The target is a protein from Alcaligenaceae annotated as a sensor of blue light using FAD, and the sequence here may be a single domain of it. Its binding site has two parts: a helical face carrying several acidic side chains, and an N-terminal loop with exposed proline and phenylalanine rings.

Here is the target: MQDPFGDPLPASAANKNYLMLVSVSKDNAKAIQNVLTNLKETVDKNAWPLWVDSKGLGVFIKTDLVAGEIRHAAFQGVAGDFTDIKDALVVEVGPDWYASDDSPMKNWLTAHVGAPSVPPLDSRLKRRKGGPKRA

And here is our starting design, a minibinder of 90 residues: HEEEELEGLSEEERKEVQKLLLLLKSLLTRAQIAMSMLEEGEVTSEQAMEMLRRTARKFRKVPKTPGNPERYDEVADEIKEKFREILARQ

Predicted structure:
Amino acid sequence: MQDPFGDPLPASAANKNYLMLVSVSKDNAKAIQNVLTNLKETVDKNAWPLWVDSKGLGVFIKTDLVAGEIRHAAFQGVAGDFTDIKDALVVEVGPDWYASDDSPMKNWLTAHVGAPSVPPLDSRLKRRKGGPKRA
Amino acid sequence: HEEEELEGLSEEERKEVQKLLLLLKSLLTRAQIAMSMLEEGEVTSEQAMEMLRRTARKFRKVPKTPGNPERYDEVADEIKEKFREILARQ
């Protein structure tokens, strides 16, 4: 097929959920903000920052891009300041995740990934018959 | 409300045009990423073509409107050109 627009496509690539972490060797809020802007422009307009400051960022992403593409997009068009990037990590978030009950991270993960796999179904279910809790 | 209605142009029309132009820009960037990764040896030609197919699928969902016709055609052509460039390398 000579044309990437070939009709009719059976199924598009499914979106995947990612966590991206970026740290810098020197404080550089401008570069970090540019990374977030790039992610929102190219990867996920709804990218959800966990934290963004002069030392780095953490962000949840949902996209059909793979991890390598996400990293390349994040640093594309940065004003040359990404040479201070100490490290960047992109990992797919799988079904086996956990976050604190009160954390905004749990809300995002529940909405995009699904229920946490860690809470054991049986540890508290022994009391479902209406009996009092036995702690 | 008043600042959104000061001009003779609809604020909603301006926002829609800007939104679609940003989507087109993002798709062009995705296409460039595929080529960059291929050039750096991080993906094979087959993988780069699959990346361009995914970009093309998302592009097909962007409507062509009077506010974006030139940019729309440019992005379509760029995706096609990059795909054909990879084919020529095979």

The binder's helix 2 lies across T42, L65, E69 and H72 of the target, while its helices 3 and 4 gather around the target's P4 and F5. Every structure and outcome we discuss is a computed prediction, untested by experiment. Each variant is built on and compared with the parent sequence, meaning the best design so far.

## Variant 1: A76P

We begin in helix 4 with A76P, which ranks far lower than the starting design. The alanine only grazes target F5, and with proline there is no reliable model of the complex. Proline lacks the backbone hydrogen a helix needs, so the likely problem is a distorted helix 4.

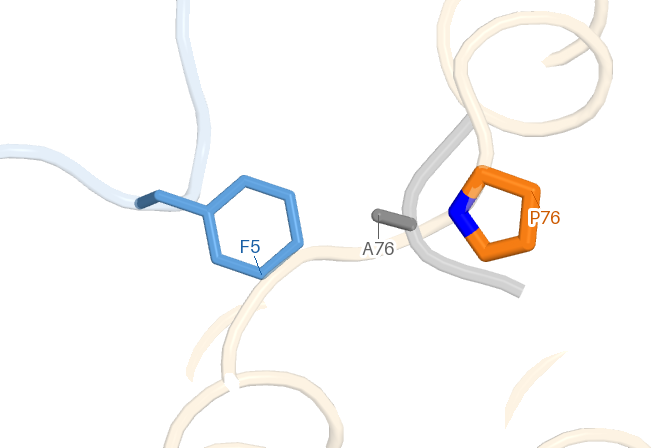
A76P is overlaid on the parent's pose near target F5, with the old side chain gray, the new one orange and the target blue. Each close-up shows one of several predicted models, with close polar atoms joined by dashes; the text goes by what most predictions agree on, which may be fewer bonds.

## Variant 2: R30Y + I33H

In helix 2, R30Y + I33H is predicted to diminish binding. R30 has a hydrogen bond to the target's T42 backbone and a salt bridge to its D64, while I33 rests against target E69, H72 and A73. The variant cannot be placed with confidence. Two rings may crowd this face, but we cannot separate their effects.

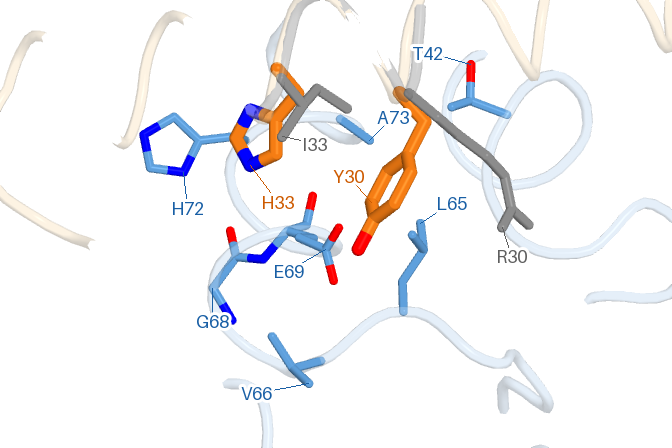
R30Y + I33H is overlaid on the parent's pose beside target T42, L65, E69, H72 and A73.

## Variant 3: K80R

K80R, in helix 4, ranks about level with the parent sequence. Lysine lies against target F5, and arginine keeps that contact and the positive charge while also reaching target P4. The binder's R84 meets target M1 too, yet these additions bring no clear benefit, and we keep the parent.

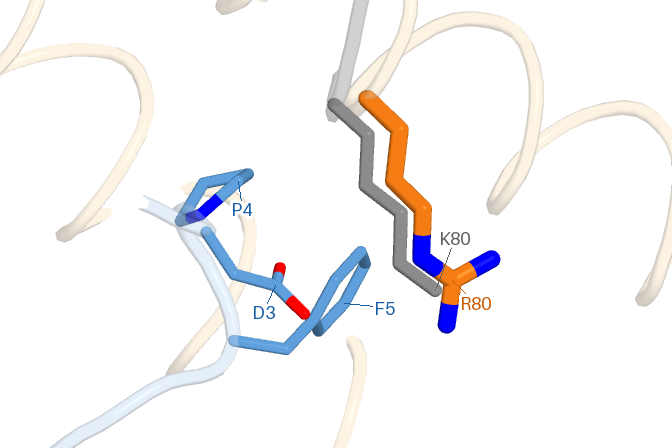
K80R appears beside target D3, P4 and F5.

## Variant 4: A76K

With A76K, predicted binding is essentially unchanged. The long stem of lysine leans on target F5, which alanine hardly reaches, but the binder's I79 loses touch with target P4. Perhaps the two effects cancel. The starting design remains our parent.

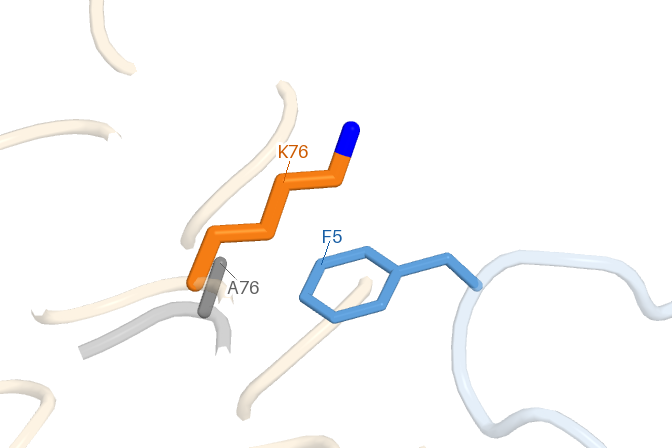
A76K is shown next to target F5.

## Variant 5: R30Q + A76K + K80R

The combination R30Q + A76K + K80R is predicted to boost binding, and it becomes the parent sequence. Q30 gives up arginine's salt bridge to target D64 but keeps the bond to the target's T42 backbone and the contact with its L65. Nearby, the binder's S26 gains a hydrogen bond to the backbone of target E41. In helix 4, K76 and R80 both rest on target F5, and R80 pairs with target D3.

Since the helix 4 changes are each neutral alone, it is tempting to credit glutamine. But we have not seen it alone, and the changes may cooperate.

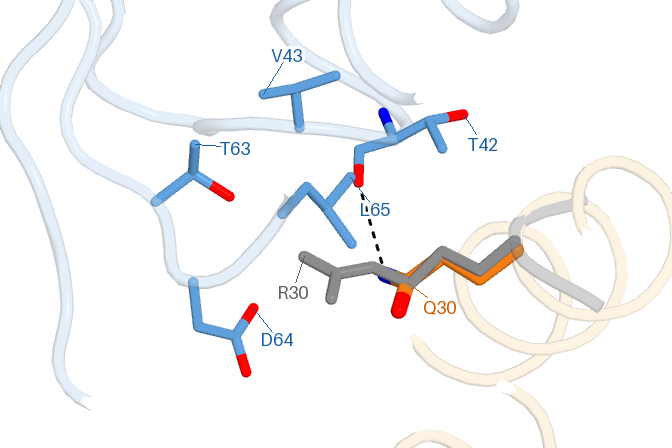
R30Q is shown with target T42, D64 and L65.

## Variant 6: M37T + E42N + F83Y

M37T + E42N + F83Y ranks far lower. In the parent, M37 of helix 2 covers target G68, E69 and H72, the loop residue E42 hydrogen bonds to that same histidine, and F83 of helix 4 meets target Q2 and P4. No dependable pose emerges for the variant. Shortening two side chains around target H72 could plausibly loosen that patch, though no single change can be blamed.

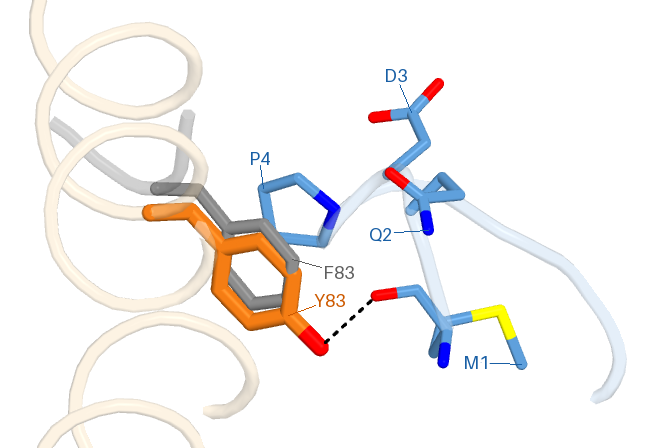
F83Y appears alongside target M1, Q2, D3 and P4.

## Variant 7: I79Y + F83M

Within helix 4, I79Y + F83M is predicted to diminish binding sharply. The parent sets I79 against target F5 and F83 against target Q2 and P4, whereas the variant's placement is uncertain. Adding a ring at one position and removing one a turn away may spoil the surface that receives the target's loop.

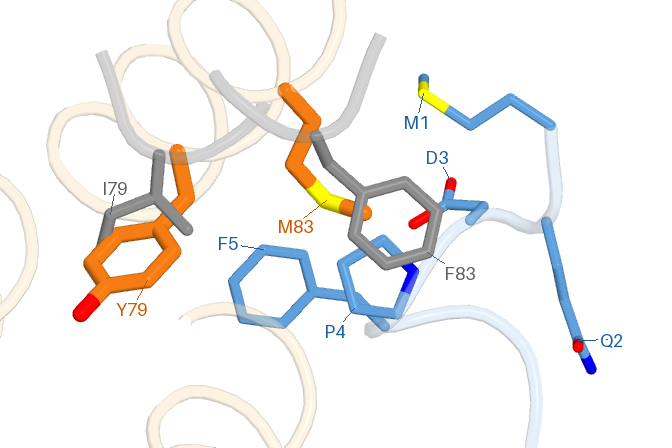
I79Y + F83M is shown with target residues M1 through F5.

## Variant 8: T29G + F83Y

T29G + F83Y ranks higher, and we carry both changes forward. In helix 2, threonine contacts target T42 and Q76, which glycine only brushes. Y83 preserves the ring's contacts with target Q2 and P4 and adds target M1, including a backbone hydrogen bond of the sort a hydroxyl makes possible. Elsewhere, the binder's R60 bonds to the backbone of target D7, and I33 leaves target H72.

Either change could be responsible. We do learn that tyrosine can be accommodated here, which shifts suspicion in variant 6 toward M37T and E42N.

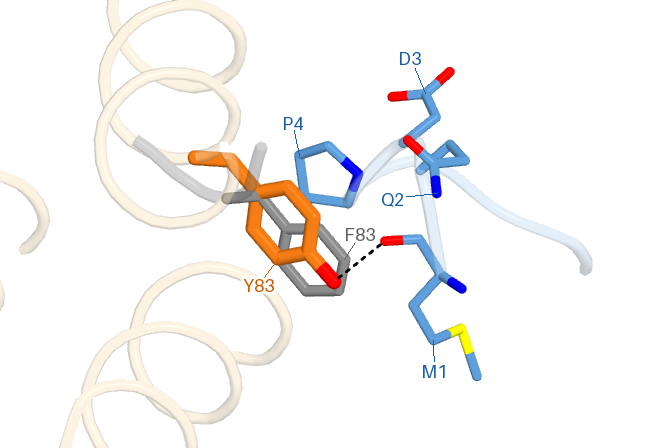
F83Y is seen against target M1, Q2, D3 and P4.

## Variant 9: M51R + R57A

Moving to helix 3, M51R + R57A is predicted to boost binding and gives us a new parent sequence. Methionine simply touches target E69. Arginine, a natural partner for this acid, adds a salt bridge to it and reaches target L65. At position 57, arginine's contact with target L9 gives way to alanine's with target P10.

The neighbors adjust too: the binder's R54 loses its own bridge to target E69, and I33 picks up target H72 and Q76. So the gain may reflect the whole rearrangement.

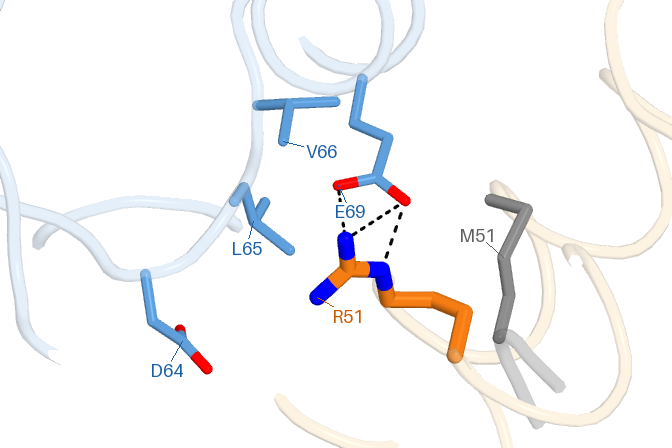
M51R is shown among target D64, L65, V66 and E69.

## Variant 10: R53Y + K58R

Also in helix 3, R53Y + K58R ranks lower. Tyrosine retains the contact with target P4 and adds target M1, and either side chain at 58 forms a salt bridge with target D64. Those contacts do not explain the drop. Indirect losses might, as the binder's I33, R51 and R54 let go of target Q76, L65 and A13, respectively.

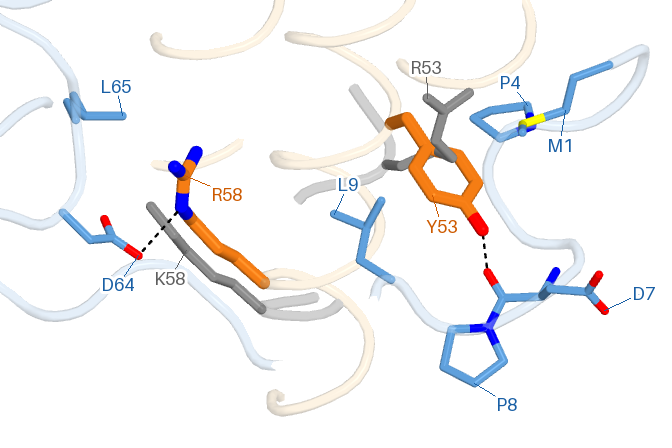
R53Y + K58R appears with target residues including M1, P4 and D64.

## Variant 11: L23G + Q30L

For L23G + Q30L, in helix 2, the prediction is diminished binding. Position 23 has no lasting contact with the target in either form. L30 sits against target T42 and L65, but its hydrocarbon side chain cannot make glutamine's hydrogen bond to that threonine's backbone. The binder's S26 and S36 lose hydrogen bonds as well. The cost could come from these missing bonds, from glycine loosening the helix, or both.

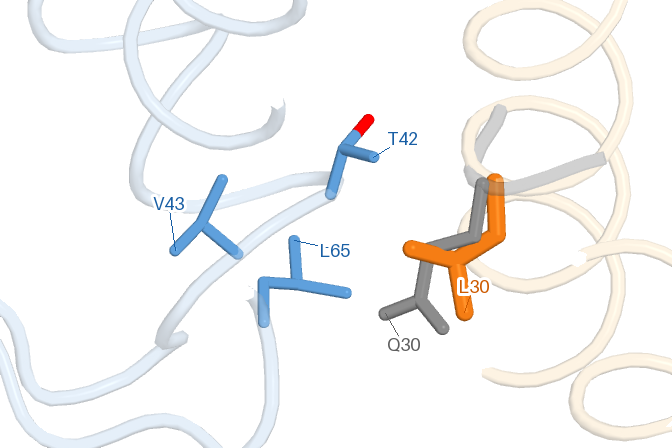
Q30L is shown beside target T42, V43 and L65.

## Variant 12: I33V

The single change I33V ranks higher and joins the parent sequence. Valine, one carbon smaller, holds on to target E69, H72 and A73 while releasing target Q76. Among other shifts, the binder's E40 and E42 now settle against target H72. A reasonable inference is that less bulk lets this end of helix 2 seat more comfortably.

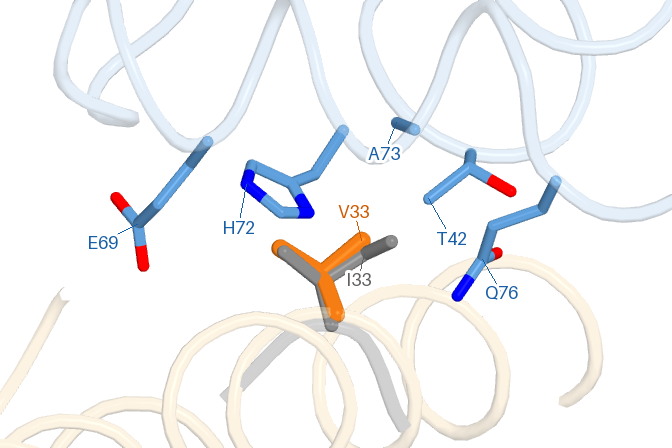
I33V is shown amid target T42, E69, H72, A73 and Q76.

## Variant 13: F59Y

F59Y, in helix 3, is predicted to diminish binding. Both rings contact target F5, but farther away the binder's S26 loses its backbone hydrogen bonds to target E41 and T42, and E40 comes off target H72. A few new contacts form elsewhere. Possibly the hydroxyl fits poorly in this nonpolar spot and nudges the whole binder.

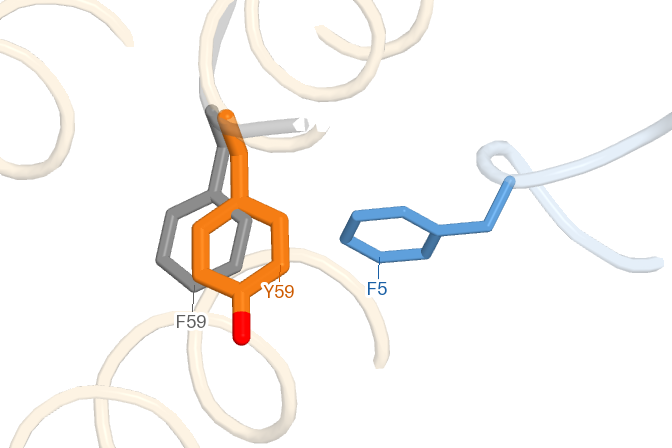
F59Y appears next to target F5.

## Variant 14: K19E + M35K + F59L

K19E + M35K + F59L leaves the ranking about where it is, so the parent stays. In helix 2, position 19 loses a faint contact with target K45, and glutamate forms no steady salt bridge there despite its opposite charge. Position 35 stays off the interface. Leucine takes over phenylalanine's contact with target F5, suggesting that position 59 can be nonpolar without being aromatic.

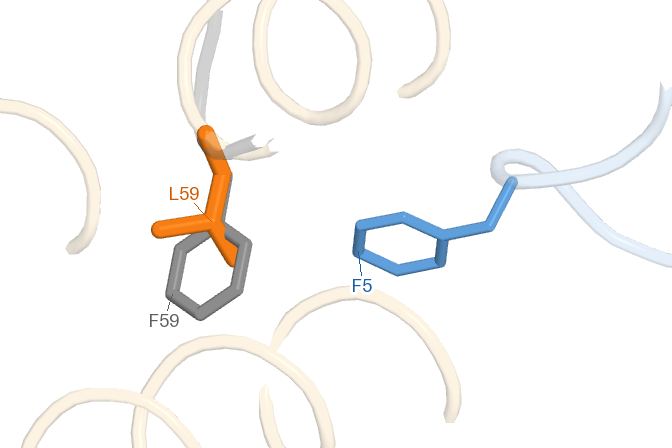
F59L is pictured with target F5.

## Variant 15: M37K + I79W

M37K + I79W ranks far below the parent sequence. Before the changes, M37 spans target G68, E69 and H72, and I79 touches target F5. Afterward, we have no trustworthy pose to inspect. Lysine may put a charge where close packing is needed, and tryptophan may be too large, echoing the tyrosine in variant 7.

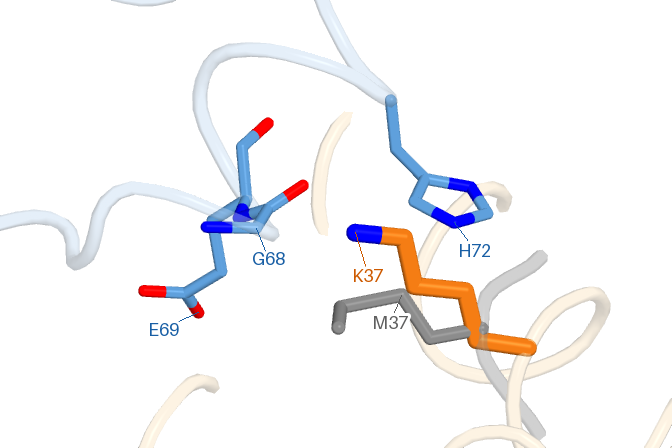
M37K is overlaid on the parent's pose near target G68, E69 and H72.

## Variant 16: E40R + F59Y + R60K

Together, E40R + F59Y + R60K is predicted to diminish binding greatly. In the parent, E40 touches target H72, F59 touches target F5, and R60 lies along target F5 and L9 while bonding to the backbone of the former. The variant's contacts cannot be read reliably. F59Y is already unfavorable alone, and reversing the charge at 40 or losing arginine's broad tip at 60 may deepen the loss.

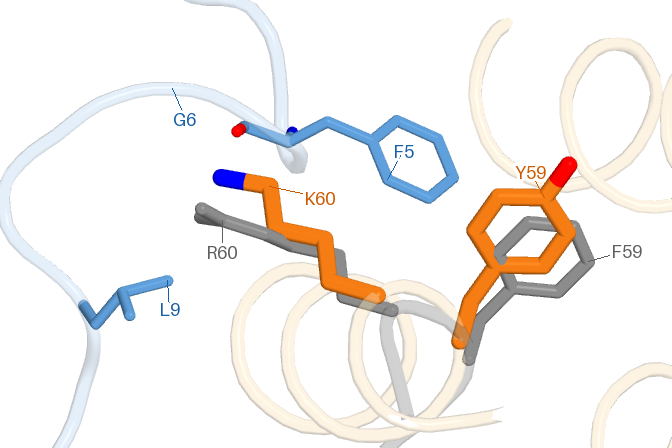
F59Y + R60K is overlaid on the parent's pose by target F5, G6 and L9.

## Variant 17: L22H + I86V

L22H + I86V makes no clear difference to predicted binding and is not kept. Histidine in helix 2 reaches target K45, where leucine has no regular partner, and position 86 in helix 4 makes no stable contact either way. An added touch at the rim seems to count for little.

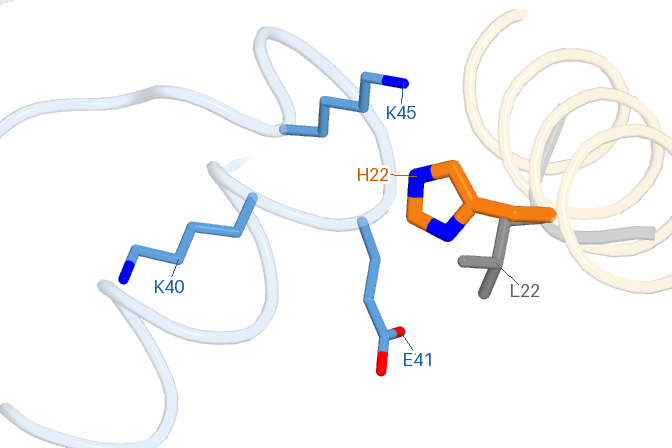
L22H is shown near target K40, E41 and K45.

## Variant 18: Q30E + S36G

In helix 2, Q30E + S36G ranks far lower. The parent's Q30 hydrogen bonds to the backbone of target T42, and S36 to target H72, but the variant yields no convincing complex. Glutamate cannot donate a hydrogen bond as glutamine does, and it would bring negative charge near target D64. Glycine removes serine's hydroxyl and may weaken the helix, so both could contribute.

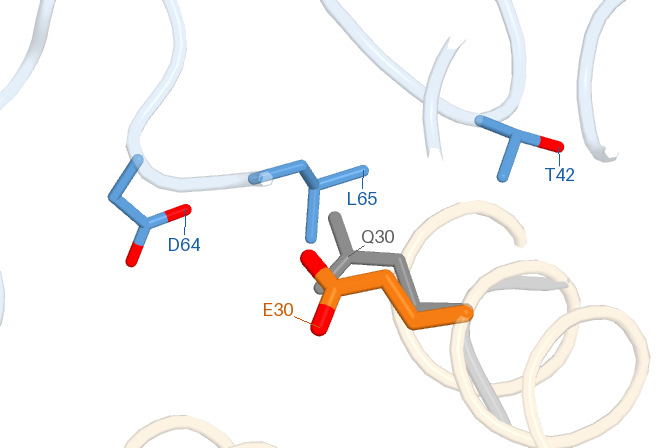
Q30E is overlaid on the parent's pose beside target T42, D64 and L65.

## What this target wants

The best design is variant 12, which ranks far higher than the start and has a confidently predicted interface. It carries T29G + R30Q + I33V + M51R + R57A + A76K + K80R + F83Y.

Here is its sequence: HEEEELEGLSEEERKEVQKLLLLLKSLLGQAQVAMSMLEEGEVTSEQAMERLRRTAAKFRKVPKTPGNPERYDEVKDEIREKYREILARQ

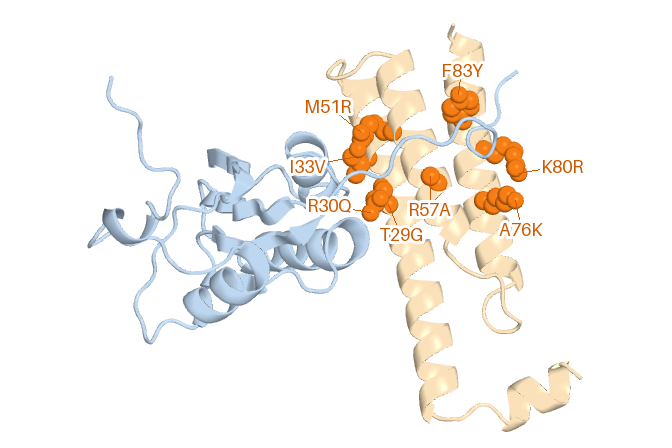
The whole final complex shows the target in pale blue, the binder in pale orange and the side chains that differ from the start as orange spheres.

On the helical face, the predictions favor compact packing flanked by hydrogen bonds. The binder's V33 and M37 supply nonpolar surface against target E69 and H72, with valine the only gain traced to a single change. Neutral polar S26 and Q30 bond to the target's backbone around T42, while the binder's S36, E40 and E42 surround target H72. Positive K25, R51 and K58 pair with target E41, E69 and D64, respectively.

At the N-terminal loop, the predictions favor enclosing target P4 and F5. The binder does this with small A56, nonpolar F59 and I79, the ring of Y83, and the long side chains of R53, R60, K76 and R80, the last also pairing with target D3.

The clearest things to avoid are proline at binder position 76 and tyrosine at 59. With less certainty, because the changes come in combinations, the predictions also disfavor large rings at 79, threonine or lysine at 37, and leucine, tyrosine or glutamate at 30. Extra contacts alone do not reliably raise the ranking, so we should judge each side chain by how the whole modelled interface responds.